# Mutations in a minibinder against an N-acetylglutamate synthase

The target is an acetyltransferase, N-acetylglutamate synthase, from Pseudomonadota.

Target sequence: MGYEASEALVVRKLAILAAQAGDNVLLAEVDGRVASVISLHVLELFRAEGRIGRITSLVVDAGQRGRGVGEALVAAADRFFTGQGCVRAEVTSGDHRPAAHAFYAAQGYAPDERRFLKRYVGLNVQQSG

Starting binder, the first template: EEGVVFQEGNLKIYDLVLVSKFTDEQRESLIEFFRKFMEGANNEEKIEAWILLFFFARIQGDKELREFAEELAEEFARSQ

Folding the sequences together gives this model.
């Protein structure tokens, strides 16, 4: 992230990202308190039957980690995606930590090694999730 | 309960699109969650949390959440 931010630029960038078509957010409460949040996006594909679901963010309160809250949210996301006609789901949060990889693998996600990436030199190109 | 899509024991999961309006208690709990998360987050985690918070505020049409999100964004920008 070679991103330097003035106050105005940060606010503008966040407003743009928040206005992008995110189709839903699910909220988990434990004992009446917010414990975790997951954001979901559904993509219509021109050349494929059905839709693709994407988990764009998953945040779990540190005190609630290891208690099945994240797992329950991903299961609820699966129900949302299948109810929306999605034929598969992807994770795009950019979290490359081994713990995140192990978590999603336990939820049935697998690496997609067939994806190709091209980076344009001379500028920082950001992928928004 | 409105918008609940899963409940087991002390865990409830809400679909935010199905919830018409957050109560004051739910808003306060959400604000507390983001403040606590932000205290321990690196910059990338903070940006992701902000995207979520702006989504919450937009979907709910909640002016107070929108103002909170803007205050956090200004604080983040000043810390850079």
């Amino acid at each position: 992230m070679g991103y330097e931010a003035s106050e105005a630029l940060v606010v503008r960038k966040l407003a743009i990202l928040a206005a992008q078509a995110g189709d839903n957010v699910l909220l988990a409460e434990v004992d009446g308190r917010v414990a975790s949040v997951i954001s979901l996006h559904v993509l219509e594909l021109f050349r494929a039957e059905g839709r693709i679901g994407r988990i764009t963010s998953l945040v779990v309160d540190a005190g609630q980690r290891g208690r099945g809250v994240g797992e329950a949210l991903v299961a609820a996301a699966d129900r949302f995606f299948t109810g929306q006609g999605c034929v598969r789901a992807e994770v795009t949060s950019g979290d490359h930590r081994p713990a995140a990889h192990a978590f999603y693998a336990a939820q049935g996600y697998a690496p997609d090694e067939r994806r190709f990436l091209k980076r344009y030199v001379g500028l920082n190109v950001q992928q928004s999730g | 309960e409105e918008g609940v899509v899963f409940q087991e024991g002390n865990l409830k999961i809400y679909d935010l699109v199905l919830v018409s309006k957050f109560t004051d208690e739910q808003r306060e709990s959400l604000i507390e969650f983001f403040r606590k998360f932000m205290e321990g987050a690196n910059n990338e985690e903070k940006i992701e949390a902000w995207i979520l918070l702006f989504f919450f505020a937009r979907i709910q049409g909640d002016k107070e959440l929108r103002e909170f999100a803007e205050e956090l964004a200004e604080e983040f920008a000043r810390s850079q």

All structures and binding effects here come from a computer model, and none has been measured.

## F33S and A77G

Problem: What happens when binder Phe33 in helix 1 becomes serine and Ala77 in helix 3 becomes glycine?

Solution: Predicted binding is reduced, so the template stays. Phe33 lies across target Val34, Ala35, Ser36, Val37, Val59 and Asp61, whereas serine reaches only Arg33 and Val34. Gly77 gives up alanine's contact with target Glu7. Uncovering the valine-rich patch is a likely cost, though glycine may also loosen its helix.

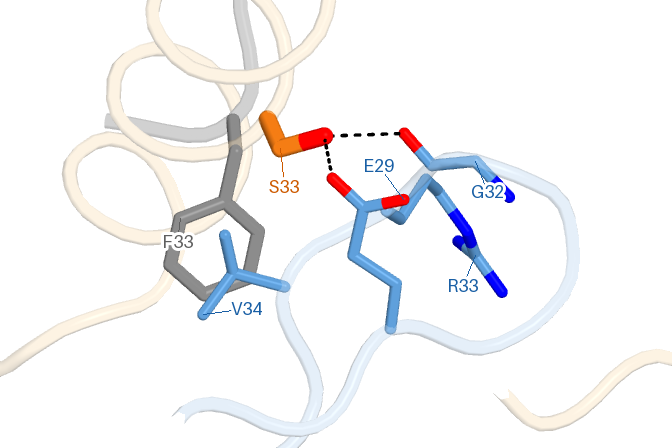
F33S near target Glu29, Gly32, Arg33 and Val34, with the template overlaid on the mutant's pose, the old side chain gray, the new orange and target residues blue. Only one of the repeated predictions is pictured each time, with dashes for its possible hydrogen bonds; the text goes by what most predictions agree on, which may be fewer bonds.

## L11R and K12E

Problem: How does the binder respond to arginine for Leu11 and glutamate for Lys12, both in strand 2?

Solution: It is predicted to bind far more weakly, and both mutations are dropped. In the template, Leu11 grazes target Ala28, Glu29, Val30 and Ala72, while Lys12 pairs its backbone with target Glu29. The mutant cannot be placed reliably. Adding one charge and reversing another may disturb the pairing strand or the binder's fold.

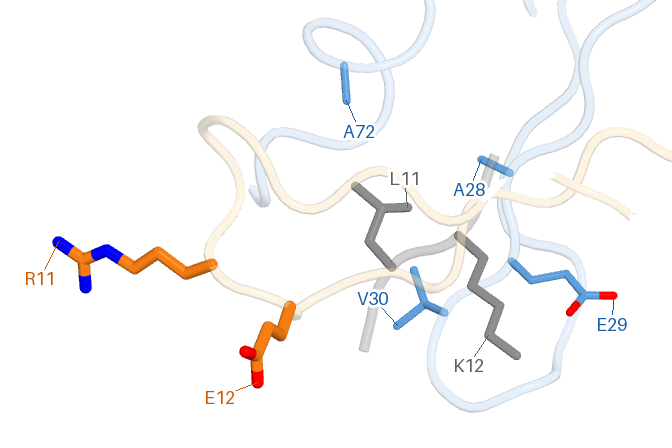
L11R and K12E, overlaid on the template's pose, beside target Ala28, Glu29, Val30 and Ala72.

## L16K and E74D

Problem: Binder loop residue Leu16 becomes lysine, and Glu74 in helix 3 shortens to aspartate. What follows?

Solution: Predicted binding is reduced, and the template is kept. Leu16 both rests against target Val25 and pairs with its backbone. Lysine does neither, making a backbone hydrogen bond to target Asn24 instead. Asp74 no longer sits near the like charge of target Glu7, which should be harmless, so suspicion falls on the loop, although the mutations are not separated.

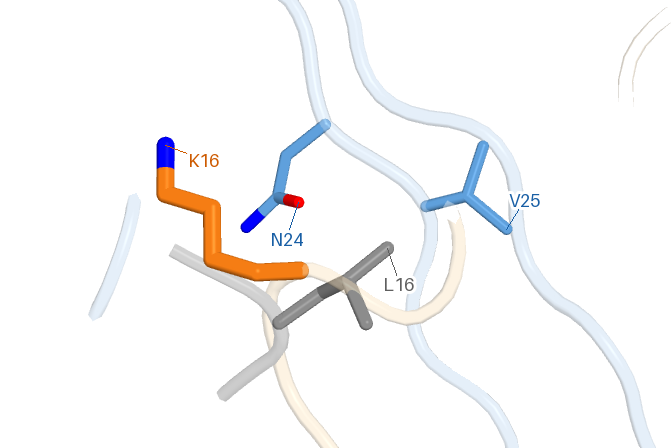
L16K with target Asn24 and Val25.

## Y14I and R78K

Problem: What is the effect of isoleucine for Tyr14 in binder strand 2, together with lysine for Arg78 in helix 3?

Solution: Predicted binding is essentially unchanged, and neither mutation is adopted. Like tyrosine, Ile14 pairs with the backbone of target Leu27 and leans on Glu29. Lys78 lies more snugly against target Glu7 than arginine does. Isoleucine suits strands, and the backbone pairing apparently needs no aromatic ring.

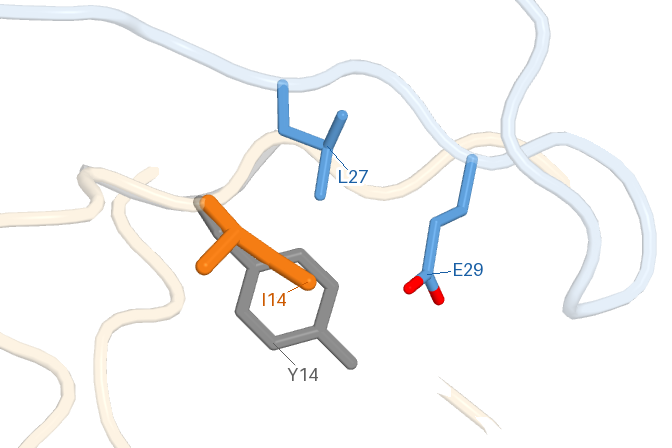
Y14I with target Leu27 and Glu29.

## F33K

Problem: Lysine is long, flexible and charged. How does it compare with Phe33 in binder helix 1?

Solution: Predicted binding is greatly reduced, so Phe33 stays. The ring covers target Val34 through Val37 and reaches Val59 and Asp61, while the lysine mutant has no dependable pose. Even with an aspartate nearby, a charge probably fits poorly on this largely nonpolar surface.

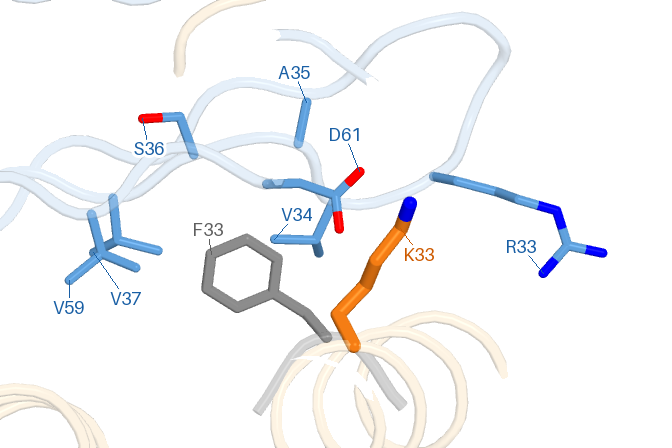
F33K with target Arg33 through Val37, Val59 and Asp61.

## F55E and I59R

Problem: Suppose Phe55 and Ile59 in binder helix 2 become glutamate and arginine. What do the two charges do?

Solution: They leave predicted binding about level, and the template stands. Phe55 touches target Ala18, Gly22 and Val25; glutamate touches Ala21 and Val25. Where Ile59 only brushes target Val25, arginine hydrogen-bonds to the backbone of Gly22 and Asp23. These polar contacts may make up for the missing ring.

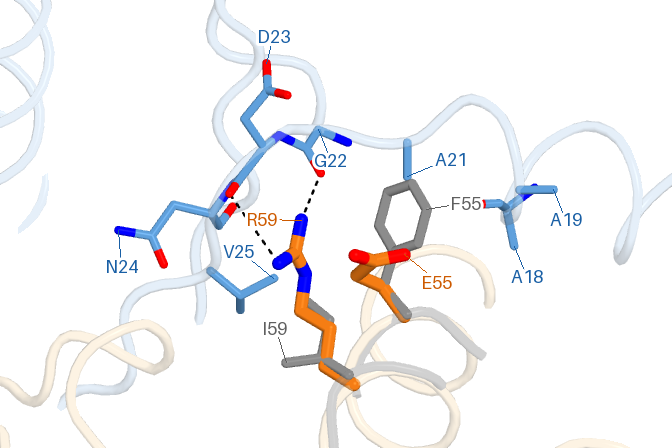
F55E and I59R with target Ala18, Ala19 and Ala21 through Val25.

## F33N

Problem: What if Phe33 in binder helix 1 becomes asparagine, which is polar but neutral?

Solution: This mutant is predicted to bind much more weakly and is set aside. Its placement is too uncertain to describe contacts. Serine, lysine and asparagine all appear in weaker predicted binders, the last two as lone mutations, suggesting that target Val34, Val37 and Val59 call for a large hydrophobic partner.

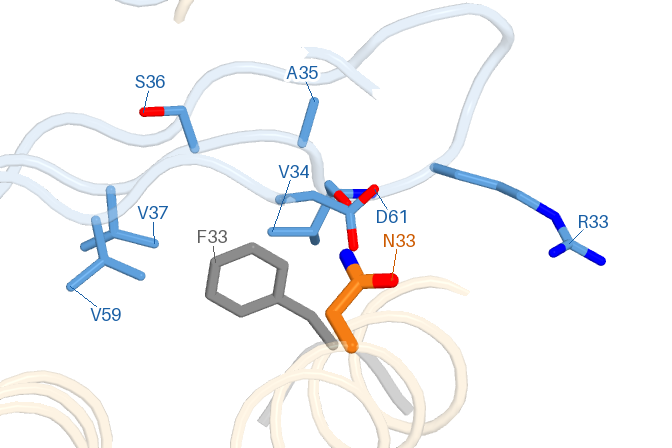
F33N, overlaid on the template's pose, with target Arg33 through Val37, Val59 and Asp61.

## F22W and L30T

Problem: Binder loop residue Phe22 grows to tryptophan while Leu30 in helix 1 shrinks to threonine. How does the pair fare?

Solution: Predicted binding is greatly improved, and this mutant becomes the template. Trp22 keeps phenylalanine's contact with target Leu27, while Thr30 only skims target Val34, against which leucine sits firmly. Elsewhere, binder Phe34 gains target Val37, and binder Ile59 takes over from Phe56 on target Val25. The helices may settle differently, but the contacts do not explain so large a gain or show which mutation supplies it.

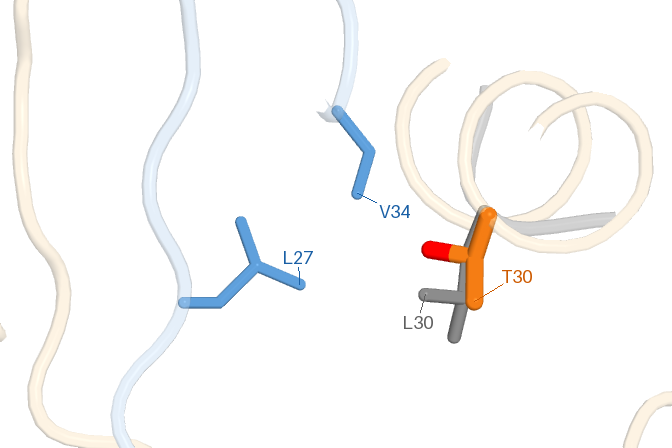
L30T with target Leu27 and Val34.

## E74K

Problem: What comes of reversing the charge of Glu74 in binder helix 3?

Solution: Predicted binding is reduced, so glutamate remains. In this template, Glu74 lightly touches target Glu7 and Val11. Lysine lies against Glu7, a seemingly attractive pairing, but forms no salt bridge. Elsewhere, contacts are both gained and lost; target Val10, for example, trades binder Ala77 for Trp50. These shifts offer no clear reason for the decline.

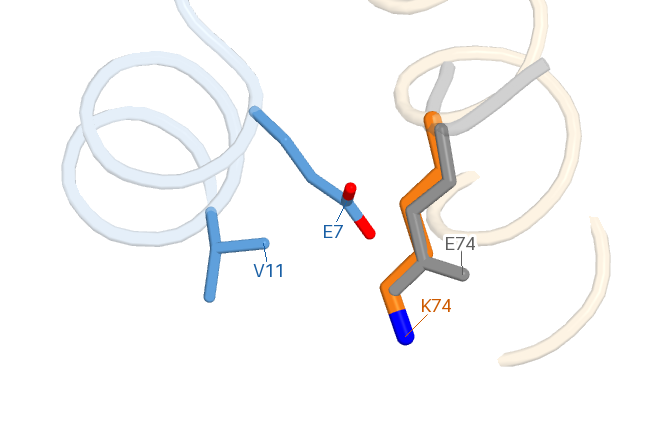
E74K with target Glu7 and Val11.

## K12H and E48S

Problem: Histidine replaces Lys12 in binder strand 2, and serine replaces Glu48 in helix 2. What is the result?

Solution: The mutant is predicted to bind more weakly and is not retained. His12 preserves the backbone pairing with target Glu29. Glu48 grazes target Ser57, and serine grazes Ser57 and Ser93. Such similar contacts leave the loss unexplained, although each mutation removes a charge.

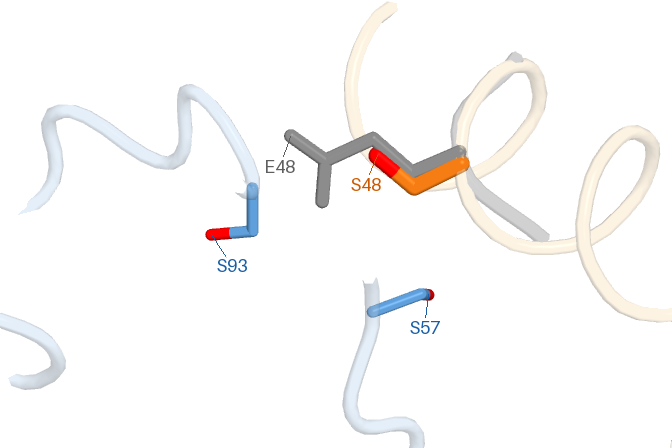
E48S with target Ser57 and Ser93.

## F37S and L52A

Problem: What happens when binder Phe37 in helix 1 and Leu52 in helix 2 are trimmed to serine and alanine?

Solution: Predicted binding hardly moves, and the template carries on. Phe37 rests on target Val59, and Leu52 on target Val37, Ile38, Ser57 and Val59; their replacements make only glancing contacts. Binder Glu48 and Ile51, however, now meet target Ser57, and Glu48 hydrogen-bonds to the backbone of target Leu58, which may compensate.

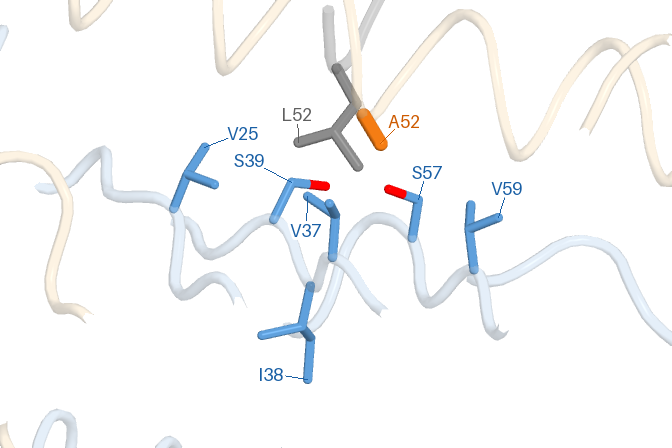
L52A with target Val25, Val37, Ile38, Ser39, Ser57 and Val59.

## F55Q and E74K

Problem: How does glutamine for Phe55 in binder helix 2 combine with lysine for Glu74 in helix 3?

Solution: Predicted binding is about the same, so neither is carried forward. Phe55 spreads over target Ala18, Ala21 through Val25, and Ser39. Glutamine keeps Gly22 and Val25 and hydrogen-bonds to Ser39, while Lys74 again meets target Glu7. Since E74K alone reduces predicted binding, Gln55 seems to offset it, perhaps through that hydrogen bond.

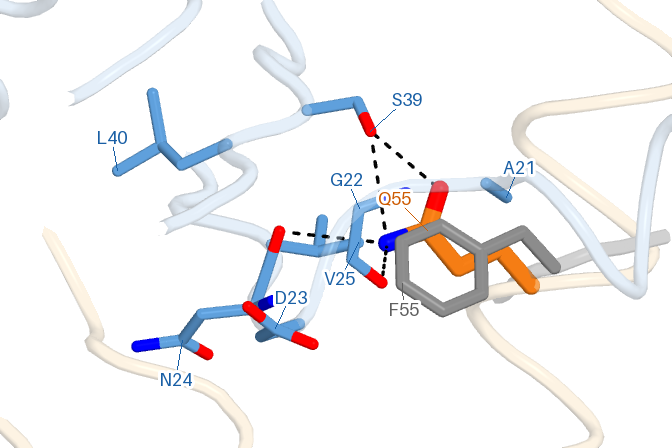
F55Q with target Ala21 through Val25, Ser39 and Leu40.

## F56V

Problem: Valine is hydrophobic but compact. What does it do in place of Phe56 in binder helix 2?

Solution: The mutant is predicted to bind more tightly and takes over as the template. Phe56 contacts target Leu27 and Val37, whereas valine contacts Val25. Target Leu27 also loses binder Trp22 and gains Leu16, and binder Glu48 forms a hydrogen bond to target Ser57. Less bulk plausibly lets neighboring side chains fit better.

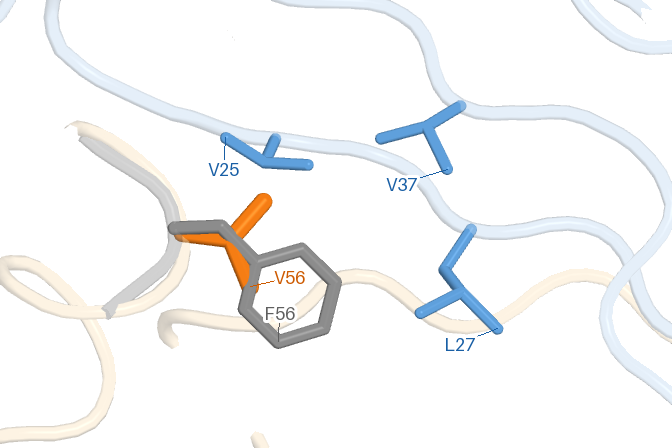
F56V with target Val25, Leu27 and Val37.

## V17Q and W50L

Problem: Binder loop residue Val17 becomes glutamine, and Trp50 in helix 2 becomes leucine. Where does this mutant stand?

Solution: Predicted binding is improved, and both mutations enter the template. Gln17 retains valine's packing and backbone hydrogen bond with target Asn24, and adds hydrogen bonds to Asn24 and the backbone of Asp23. Leu50 covers target Leu14, as tryptophan does. An amide suits the polar edge of the target's strand, but either mutation could be responsible.

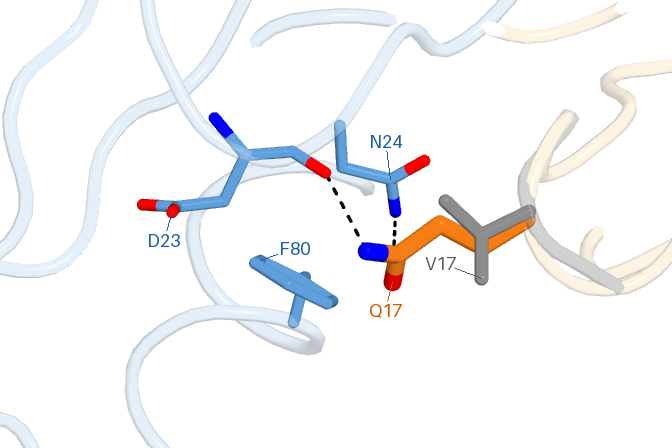
V17Q with target Asp23, Asn24 and Phe80.

## S29A and F55Q

Problem: What if Ser29 in binder helix 1 loses its hydroxyl while Phe55 in helix 2 becomes glutamine?

Solution: There is little change in predicted binding, and the template holds. Ala29 cannot make serine's hydrogen bond to the backbone of target Val34. Gln55 gives up the ring's contacts with target Gly22 through Asn24, but touches Ala18, Ala21 and Val25 and again hydrogen-bonds to Ser39. The Ser29 bond looks dispensable, at least in this combination.

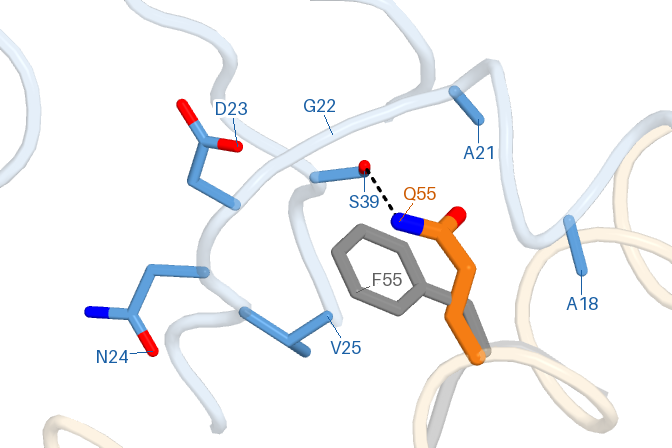
F55Q with target Ala18, Ala21 through Val25, and Ser39.

## Q17S and R58Q

Problem: How does the binder take serine for Gln17 in its loop and glutamine for Arg58 in helix 2?

Solution: Predicted binding is roughly unchanged, and the template is retained. Of glutamine's contacts, Ser17 keeps only the backbone hydrogen bond to target Asn24. Gln58 loses arginine's hydrogen bond to the backbone of target Ala18. These side-chain bonds appear to matter little, which cautions against crediting Gln17's bonds for the earlier gain.

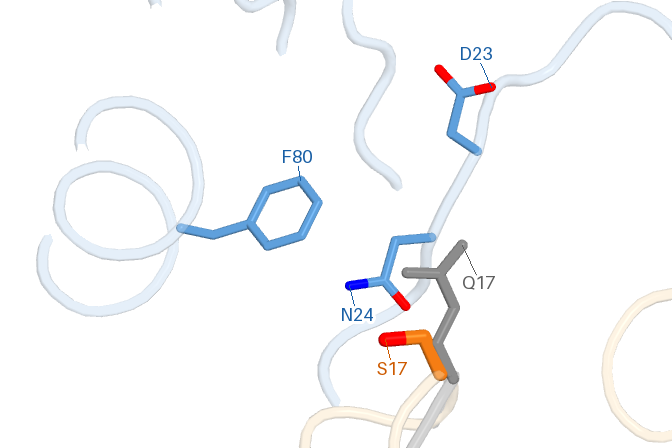
Q17S with target Asp23, Asn24 and Phe80.

## V17Q, F22W, L30T, W50L and F56V together

The best design in the series carries these mutations and is predicted to bind far more tightly than the start, with a confidently modelled interface.

Its sequence: EEGVVFQEGNLKIYDLQLVSKWTDEQRESTIEFFRKFMEGANNEEKIEALILLFFVARIQGDKELREFAEELAEEFARSQ

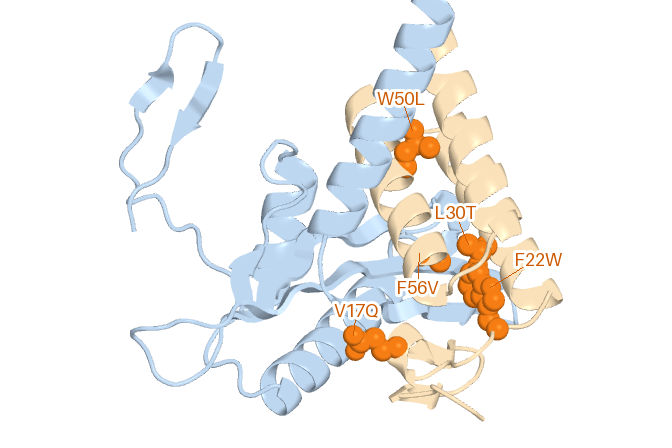
The whole final complex, with the target pale blue, the binder pale orange and side chains that differ from the start as orange spheres.

What does this target want from a binder? The predictions favor a strand that extends the target's sheet, with binder Asn10, Lys12, Tyr14 and Leu16 pairing along the backbone of target Asp31, Glu29, Leu27 and Val25. They also favor a large hydrophobic side chain at binder position 33, where phenylalanine covers target Val34, Val37 and Val59.

Around these anchors, the preferred binder has a compact valine at 56, Trp22 together with Thr30, and Gln17 together with Leu50. In the combinations tried, position 14 accepts isoleucine, position 55 accepts an aromatic or a long polar side chain, and positions 37 and 52 tolerate small ones.

The predictions argue most clearly against polar or charged residues at binder position 33. They also disfavor E74K alone and, on the less direct evidence of paired mutations, new charges at Leu11 or Leu16 and the joint replacement of Lys12 and Glu48.